# Editing a minibinder against ribonuclease VapC

The target was ribonuclease VapC from an unclassified Microbacterium.

Target sequence: MIVIDVNVLVAAFRQDHPHHEIAHTWLGQALGGFDDVVIPDAVWTGFLRIVTLRGAFAVPSTLDEASDFIRVVVAAPAYLTAAPFTESATRLVALCQESDSTGNLVPDAYIASVALGYDCPVATFDRDFRRFDGVRVVTPST

Starting binder sequence: NFKHMTKEEKAELFKEAAKMLSELKAAYDEVKKSGDEEEYEELKELIEEIMQDVIQEALDEVQ

Predicted complex (target, then binder):
């Protein structure tokens, strides 16, 4: 079981991303594997915002292009819809307080809280996830 | 022929393939419960290769 960070999905989707080839290959292997791949709804919201955002990339992705990618990912054998955790909001705030995570770091704390709830690693290119006590990080590689 | 298919036909083909892969994975998980895990390792690797090939091709198509 592994929880996917937004930057892995963005890299796997955008051909002009520096980590595209690594993320694209790695994600296909993970989604076609036996271990569950968890992508929370908030991660999908972050993905859609970033890939359609003017200025994030030379040419923003269309909603049709993003939709086609999402359709493949959510249909994959390993794809698991995240289950709600009891007291998820309180647990998120406690994790933010513990790690001094505010503003733009709160989405990372949310992903970390999901990974802690499942007792599984986070797949990410951002090694700063180590700021969250007990969170294991897997960096996509060939 | 796959290259002569419309985008909608390719999407429907993948949807059916993904359903079959999920059924194959579930069937393997059931058989594994009743047998020696070591005896099924080669079968697991073959199934993973098939699933990964189909998913990777689908990701390439929407790239």
């Amino acid at each position: 079981m592994i929880v996917i960070d937004v930057n892995v999905l963005v890299a796997a989707f955008r051909q002009d991303h520096p980590h595209h080839e690594i993320a694209h290959t790695w994600l296909g292997q993970a989604l076609g594997g036996f271990d569950d791949v968890v992508i929370p709804d908030a991660v999908w919201t972050g993905f859609l915002r970033i890939v359609t955002l003017r200025g994030a990339f030379a040419v923003p992705s269309t909603l049709d292009e993003a939709s086609d990618f999402i359709r493949v990912v959510v249909a994959a054998p390993a794809y698991l819809t995240a289950a709600p955790f009891t007291e998820s909001a309180t647990r998120l705030v406690a994790l933010c307080q513990e790690s001094d995570s505010t503003g733009n770091l709160v989405p990372d704390a949310y992903i970390a809280s999901v990974a802690l709830g499942y007792d599984c690693p986070v797949a990410t290119f951002d090694r700063d996830f180590r700021r969250f006590d007990g969170v294991r990080v897997v960096t996509p590689s060939t | 022929n796959f290259k002569h298919m419309t985008k909608e036909e390719k999407a429907e083909l993948f949807k059916e393939a993904a359903k079959m892969l999920s059924e194959l994975k579930a069937a393997y998980d059931e058989v594994k419960k009743s047998g020696d895990e070591e005896e099924y390792e080669e079968l697991k690797e073959l199934i993973e290769e098939i699933m990964q090939d189909v998913i990777q091709e689908a990701l390439d198509e929407v790239q």

Every structure and binding effect described here was computed, and none was measured.

Trial 1. The binder received Ala18→Val, Asp60→His and Gln63→Met. Ala18 had rested on target Ala75, while Asp60 and Gln63 hydrogen-bonded to target His24. Relative to the starting sequence, the edits were predicted to disfavor complex formation. Val18 shifted to target Pro77, and neither His60 nor Met63 bonded to His24. Losing those polar contacts may explain the decline.

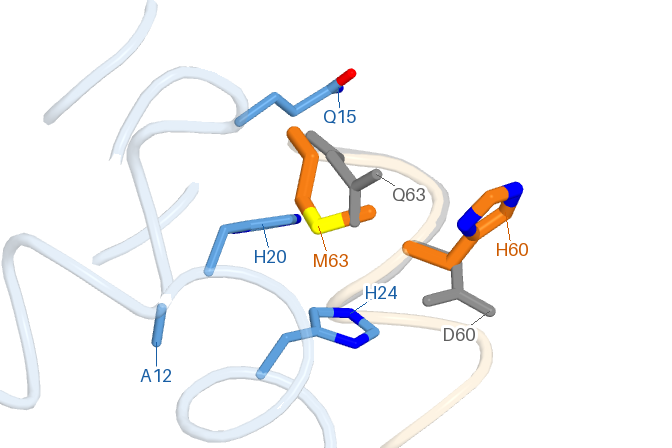
Gln63→Met and Asp60→His near target Gln15, His20 and His24, with old side chains in gray, new ones in orange and target residues in blue. These views use one predicted model apiece and draw its polar contacts as dashes; the description keeps to bonds found in a majority of the models.

Trial 2. Next came Glu8→Asp, Ala18→Ser and Ile55→Val. Glu8 had no steady partner, Ala18 touched target Ala75, and Ile55 lay against target Gly28, Leu31, Ala76 and Pro77. The predicted outcome was a gain, and this design became the parent sequence for further edits. Asp8 formed a salt bridge with target Arg71, Ser18 hydrogen-bonded to the Ala75 backbone and touched Pro77, and Val55 traded Ala76 for target Gly32. The new polar pairings plausibly helped, though no edit was tested alone.

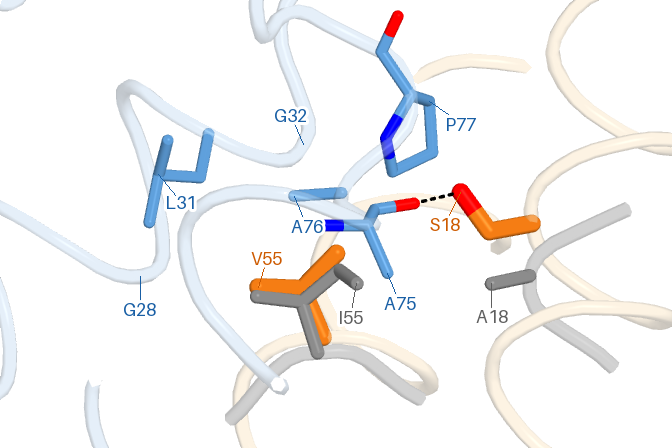
Ile55→Val and Ala18→Ser with target Gly28, Leu31, Gly32, Ala75, Ala76 and Pro77.

Trial 3. The edits were Asp8→Asn, Gln52→Glu and Gln63→Asp. Asp8 had paired with target Arg71, Gln52 bonded to the backbone of target Gln29, and Gln63 to target His20. The predictions indicated that the set probably impaired binding. Asn8 reduced the salt bridge to a hydrogen bond, while Asp63 kept its bond to His20. Glu52 lost the backbone bond, possibly because glutamate lacks glutamine's hydrogen-bond donor.

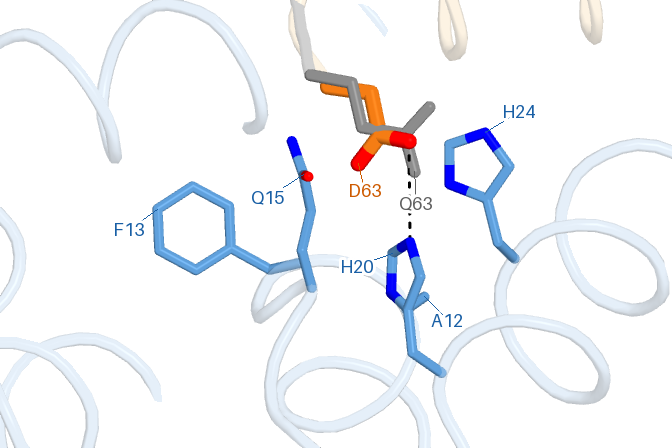
Gln63→Asp beside target Gln15, His20 and His24.

Trial 4. Glu48→Asp was paired with Gln63→Arg. Glu48 had touched target Gly33 and Phe34 and bonded to the latter's backbone, and Gln63 sat among target Gln15, His20 and His24. The substitutions reduced predicted affinity. Arg63 gained a salt bridge to target Glu21, but Asp48 lost Gly33 and the backbone bond, suggesting that aspartate was too short.

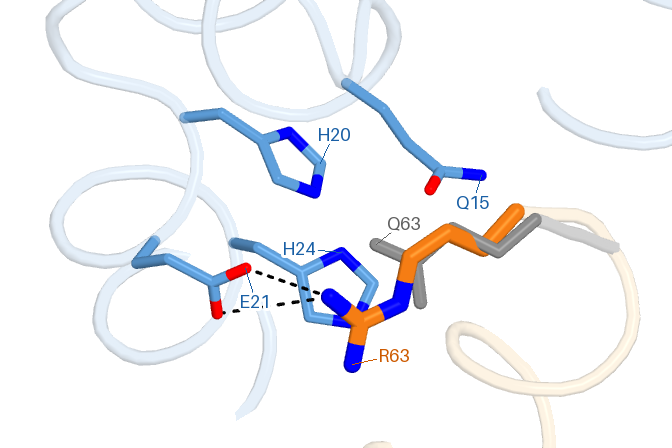
Gln63→Arg with target Gln15, His20, Glu21 and His24.

Trial 5. This trial combined Ala11→Ile, Phe14→His and Tyr28→Ala. Ala11 had grazed target Arg71, Phe14 covered target Val72, Ala75 and Ala76, and Tyr28 leaned on target Phe34. According to the prediction, the binder was about as good at holding the target as before, and the parent sequence stayed. His14 had no lasting contact, but Ile11 reached target Asp68, Arg71 and Val72, and Ala28 still met Phe34. Gains and losses may have cancelled.

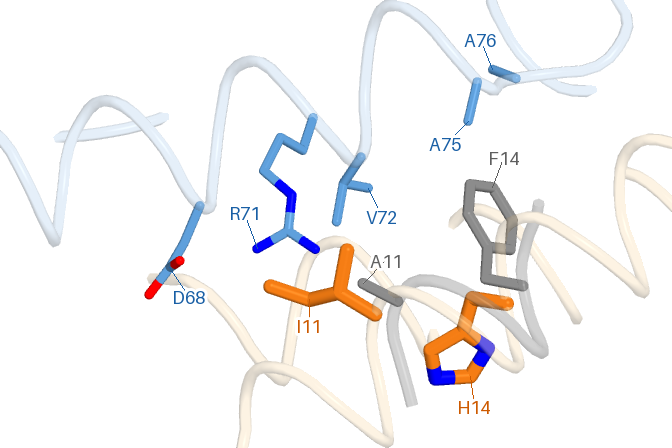
Phe14→His and Ala11→Ile facing target Asp68, Arg71, Val72, Ala75 and Ala76.

Trial 6. Ser18→Asp and Leu59→His replaced the serine bonded to target Ala75 and the leucine seated on target Phe69 and Val72. With both included, the binder was expected to fall far behind the parent sequence. It could not be placed reliably on the target, so its contacts were unknown. A negative charge near a backbone carbonyl and a polar ring on a hydrophobic patch were both plausible liabilities.

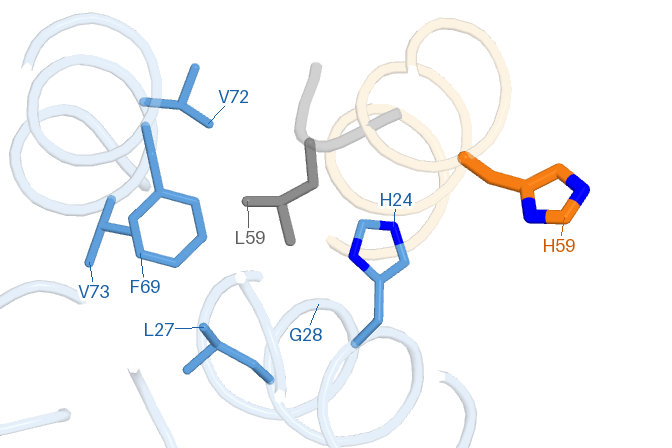
Leu59→His, overlaid on the parent's pose, near target Leu27, Phe69, Val72 and Val73.

Trial 7. The edits were Phe14→Val, Lys25→Met and Leu59→Arg. Phe14 and Leu59 had shared target Val72, while Lys25 touched target Phe34 and formed a salt bridge with target Asp36. Relative to the parent sequence, the set was predicted to strongly disfavor complex formation. No dependable binding arrangement emerged. Leu59 had again given way to a polar residue, hinting that it should stay hydrophobic, although the other edits could also have contributed.

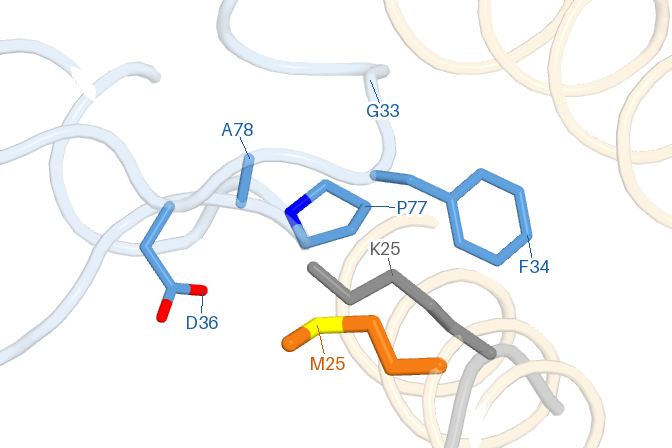
Lys25→Met, overlaid on the parent's pose, near target Phe34, Asp36 and Pro77.

Trial 8. Glu48→Gln and Gln52→Arg changed the residues bonded to the target backbone at Phe34 and Gln29, respectively. Against the parent sequence, the computed outcome was a wash, and neither edit was kept. Gln48 lost its bond but still touched target Gly33 and Phe34. Arg52 preserved its backbone bond and also bonded to the Gln29 side chain, perhaps compensating.

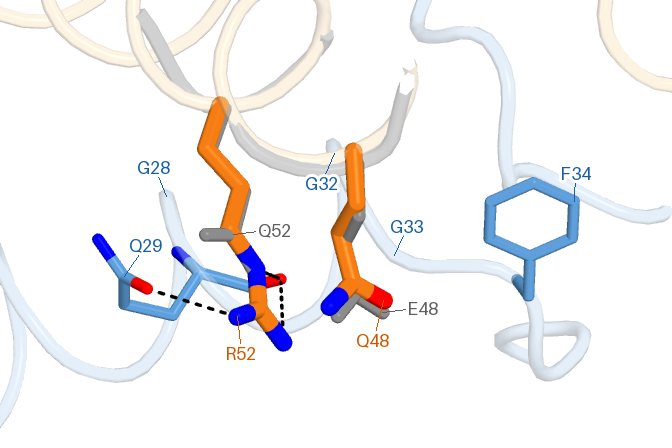
Gln52→Arg and Glu48→Gln along target Gln29, Gly32, Gly33 and Phe34.

Trial 9. Ser18→Met came with Val55→His. Both original residues had touched target Pro77, with Val55 also against target Gly28, Leu31 and Gly32. By the prediction, the pair probably impaired binding severely. The modelled complex was too uncertain to read contacts from. Glycines let a neighboring helix approach closely, so the larger side chains may not have fitted.

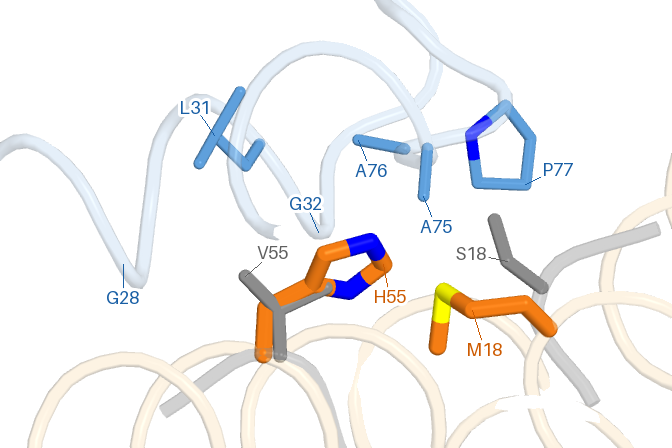
Val55→His and Ser18→Met with target Gly28, Leu31, Gly32, Ala75 and Pro77.

Trial 10. Tyr28→Ile and Gln63→Tyr altered the tyrosine on target Phe34 and the terminal glutamine bonded to target His20. The substitutions sharply reduced predicted affinity. Tyr63 left His20 and reached target Phe13 and Glu65. Ile28 stayed on Phe34, but binder Ile47 lost it. Either rearrangement could have been costly.

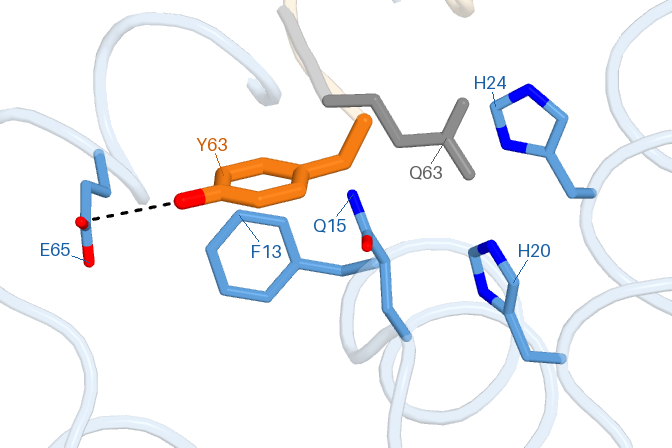
Gln63→Tyr among target Phe13, Gln15, His20, His24 and Glu65.

Trial 11. The edits were Tyr28→Ala and Asp29→Glu. Tyr28 had rested against target Phe34, which Asp29 only brushed. According to the prediction, the pair made the binder better at holding the target, and it was carried into the new parent sequence. Ala28 still touched Phe34 and Glu29 remained marginal, so the contacts did not explain the gain. They did suggest that position 28 needed no aromatic ring.

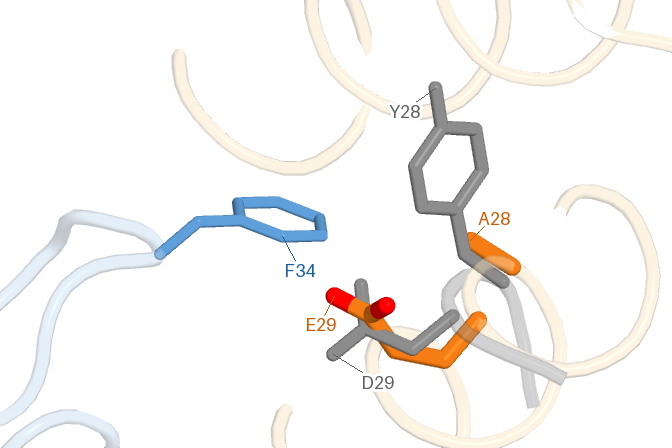
Tyr28→Ala and Asp29→Glu beside target Phe34.

Trial 12. Lys44→Phe, Gln52→Met and Asp60→Leu were made together. Lys44 had lain against target Phe34, while Gln52 and Asp60 hydrogen-bonded to target Gln29 and His24, respectively. With these edits included, the binder was expected to underperform the parent sequence by a wide margin. Phe44 hardly reached Phe34, Met52 and Leu60 kept contact without the bonds, and binder Glu48 lost its backbone bond too. Hydrophobic contact seemed a poor replacement for these polar interactions.

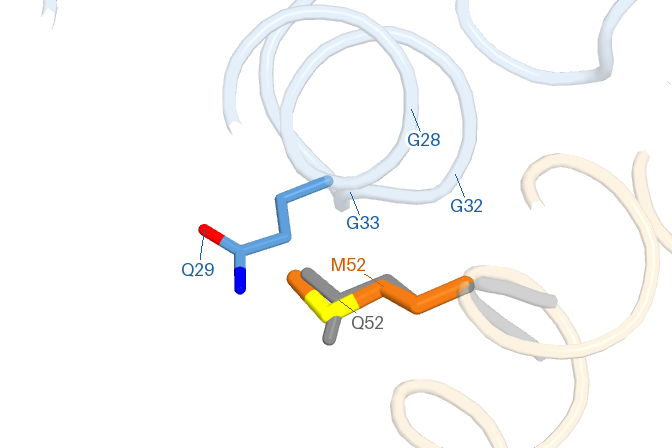
Gln52→Met near target Gly28, Gln29, Gly32 and Gly33.

Trial 13. Leu21→Phe and Val54→Phe enlarged a residue that skimmed target Pro77 and another with no steady partner. Relative to the parent sequence, they were predicted to disfavor complex formation. Phe21 settled on Pro77, Phe54 found no lasting contact, and binder Val55 lost target Gly32. The added bulk may have disturbed how the binder's helices sat together.

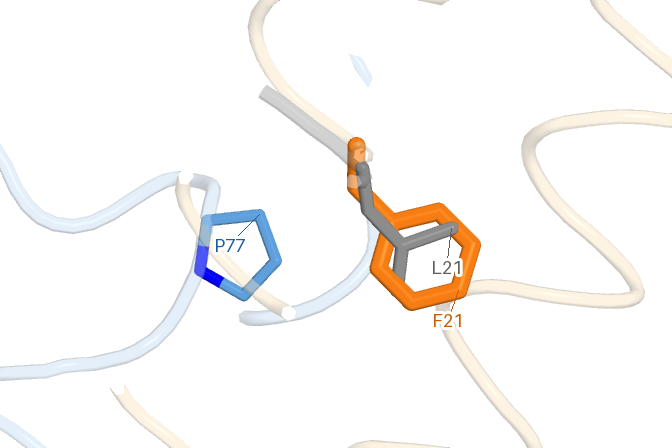
Leu21→Phe next to target Pro77.

Trial 14. Gln56→Leu was combined with Val62→Pro. Gln56 had bonded to the backbone and side chain of target His24, and Val62 touched target Asp68, Phe69 and Val72. Against the parent sequence, the computed outcome was a loss. Leu56 met target Gly28 but gave up the bonds, Pro62 made no steady contact, and binder Gln63 lost its bond to target His20. Proline may also have frayed the end of the helix.

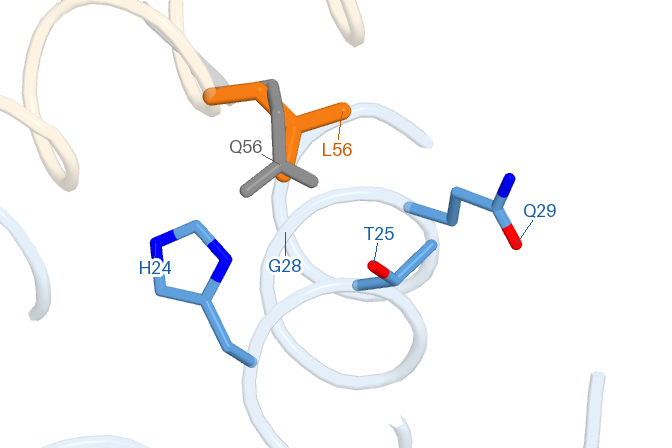
Gln56→Leu with target His24, Thr25, Gly28 and Gln29.

Trial 15. The edits were Leu21→Phe, Glu42→Lys and Gln52→Ser. Leu21 had grazed target Pro77, Glu42 had no regular contact, and Gln52 bonded to target Gln29 and touched target Gly32. The modelling indicated that the set probably impaired binding. Phe21 and Lys42 added little contact, while Ser52 lost both the bond and Gly32. Serine can donate a hydrogen bond, but likely lacked the reach.

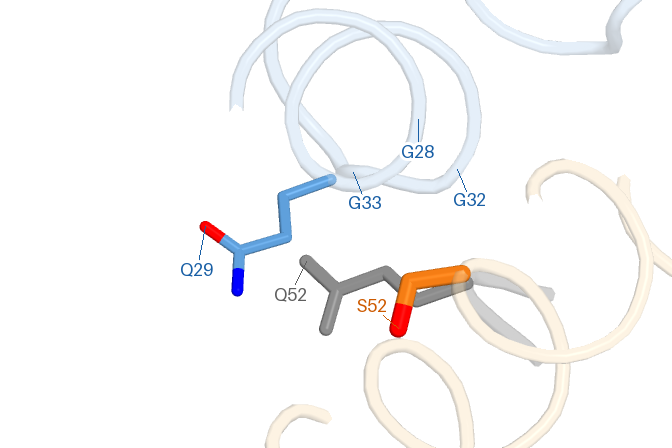
Gln52→Ser facing target Gly28, Gln29, Gly32 and Gly33.

Trial 16. Lys7→Leu came with Ser18→Ala. Lys7 had formed salt bridges with target Asp64 and Asp68, and Ser18 bonded to the backbone of target Ala75. The substitutions reduced predicted affinity. Leu7 still touched Asp68 and Ala18 still touched target Pro77, but the polar interactions were gone, suggesting that the charge, the hydroxyl or both had been useful.

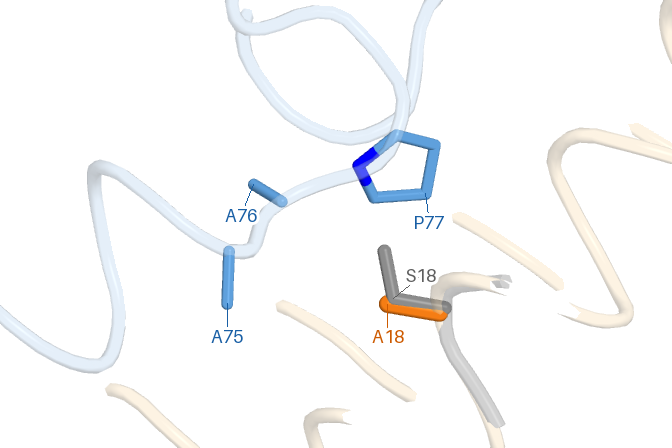
Ser18→Ala beside target Ala75, Ala76 and Pro77.

Trial 17. Phe14→His and Glu48→Lys replaced the ring on target Val72, Ala75 and Ala76 and the glutamate bonded to the backbone of target Phe34. According to the prediction, the binder became much worse at holding the target. His14 disengaged, Lys48 lost the bond, and binder Asp8 lost its salt bridge to target Arg71. His14 had been tolerated in trial 5, so the difference may lie in Lys48 or in the absence of compensating edits such as Ala11→Ile.

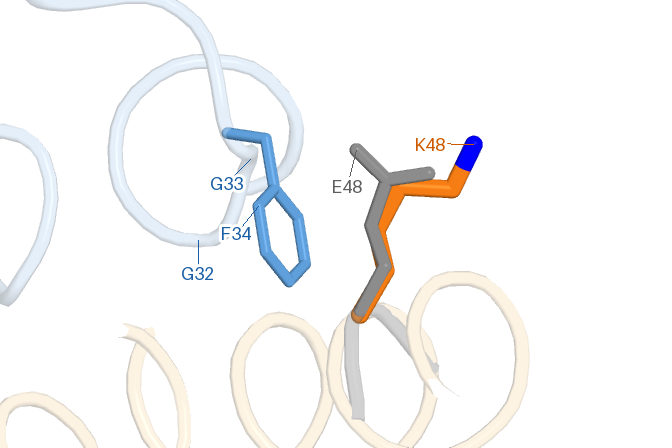
Glu48→Lys near target Gly32, Gly33 and Phe34.

The best design overall came from trial 11 and carried Glu8→Asp, Ala18→Ser, Tyr28→Ala, Asp29→Glu and Ile55→Val. It was predicted to bind better than the starting sequence, with a confidently modelled interface.

Final binder sequence: NFKHMTKDEKAELFKEASKMLSELKAAAEEVKKSGDEEEYEELKELIEEIMQDVVQEALDEVQ

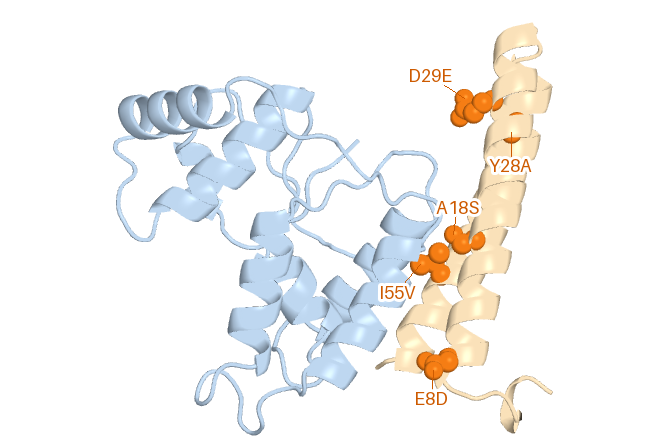
The final complex, with the target in pale blue, the binder in pale orange and side chains that differ from the start as orange spheres.

Against this target, the predictions favored a hydrophobic center with closely fitted side chains. Binder Phe14, Ala58, Leu59 and Val62 covered the patch around target Val72, while binder Met51 and Val55 lay against target Gly32 and Pro77. Binder Lys25, Lys44 and Ile47 helped surround target Phe34, where alanine sufficed at binder position 28.

Around that center, they favored polar residues with suitable charge and reach. Binder Lys7 paired with target Asp64 and Asp68, and binder Asp8 with target Arg71. The target's backbone suited a small hydroxyl at binder position 18, a side chain of glutamate's length at 48, and a long hydrogen-bond donor, glutamine or arginine, at 52. Binder Gln56, Asp60 and Gln63 supplied hydrogen bonds around target His20 and His24.

Because the edits always came in groups, the lessons for single positions are inferences. With that caveat, the predictions argued against polar residues at binder position 59, bulky replacements at 18 and 55, added aromatic rings at 21 and 54, proline at 62, and trading the surrounding hydrogen bonds and salt bridges for hydrophobic contact.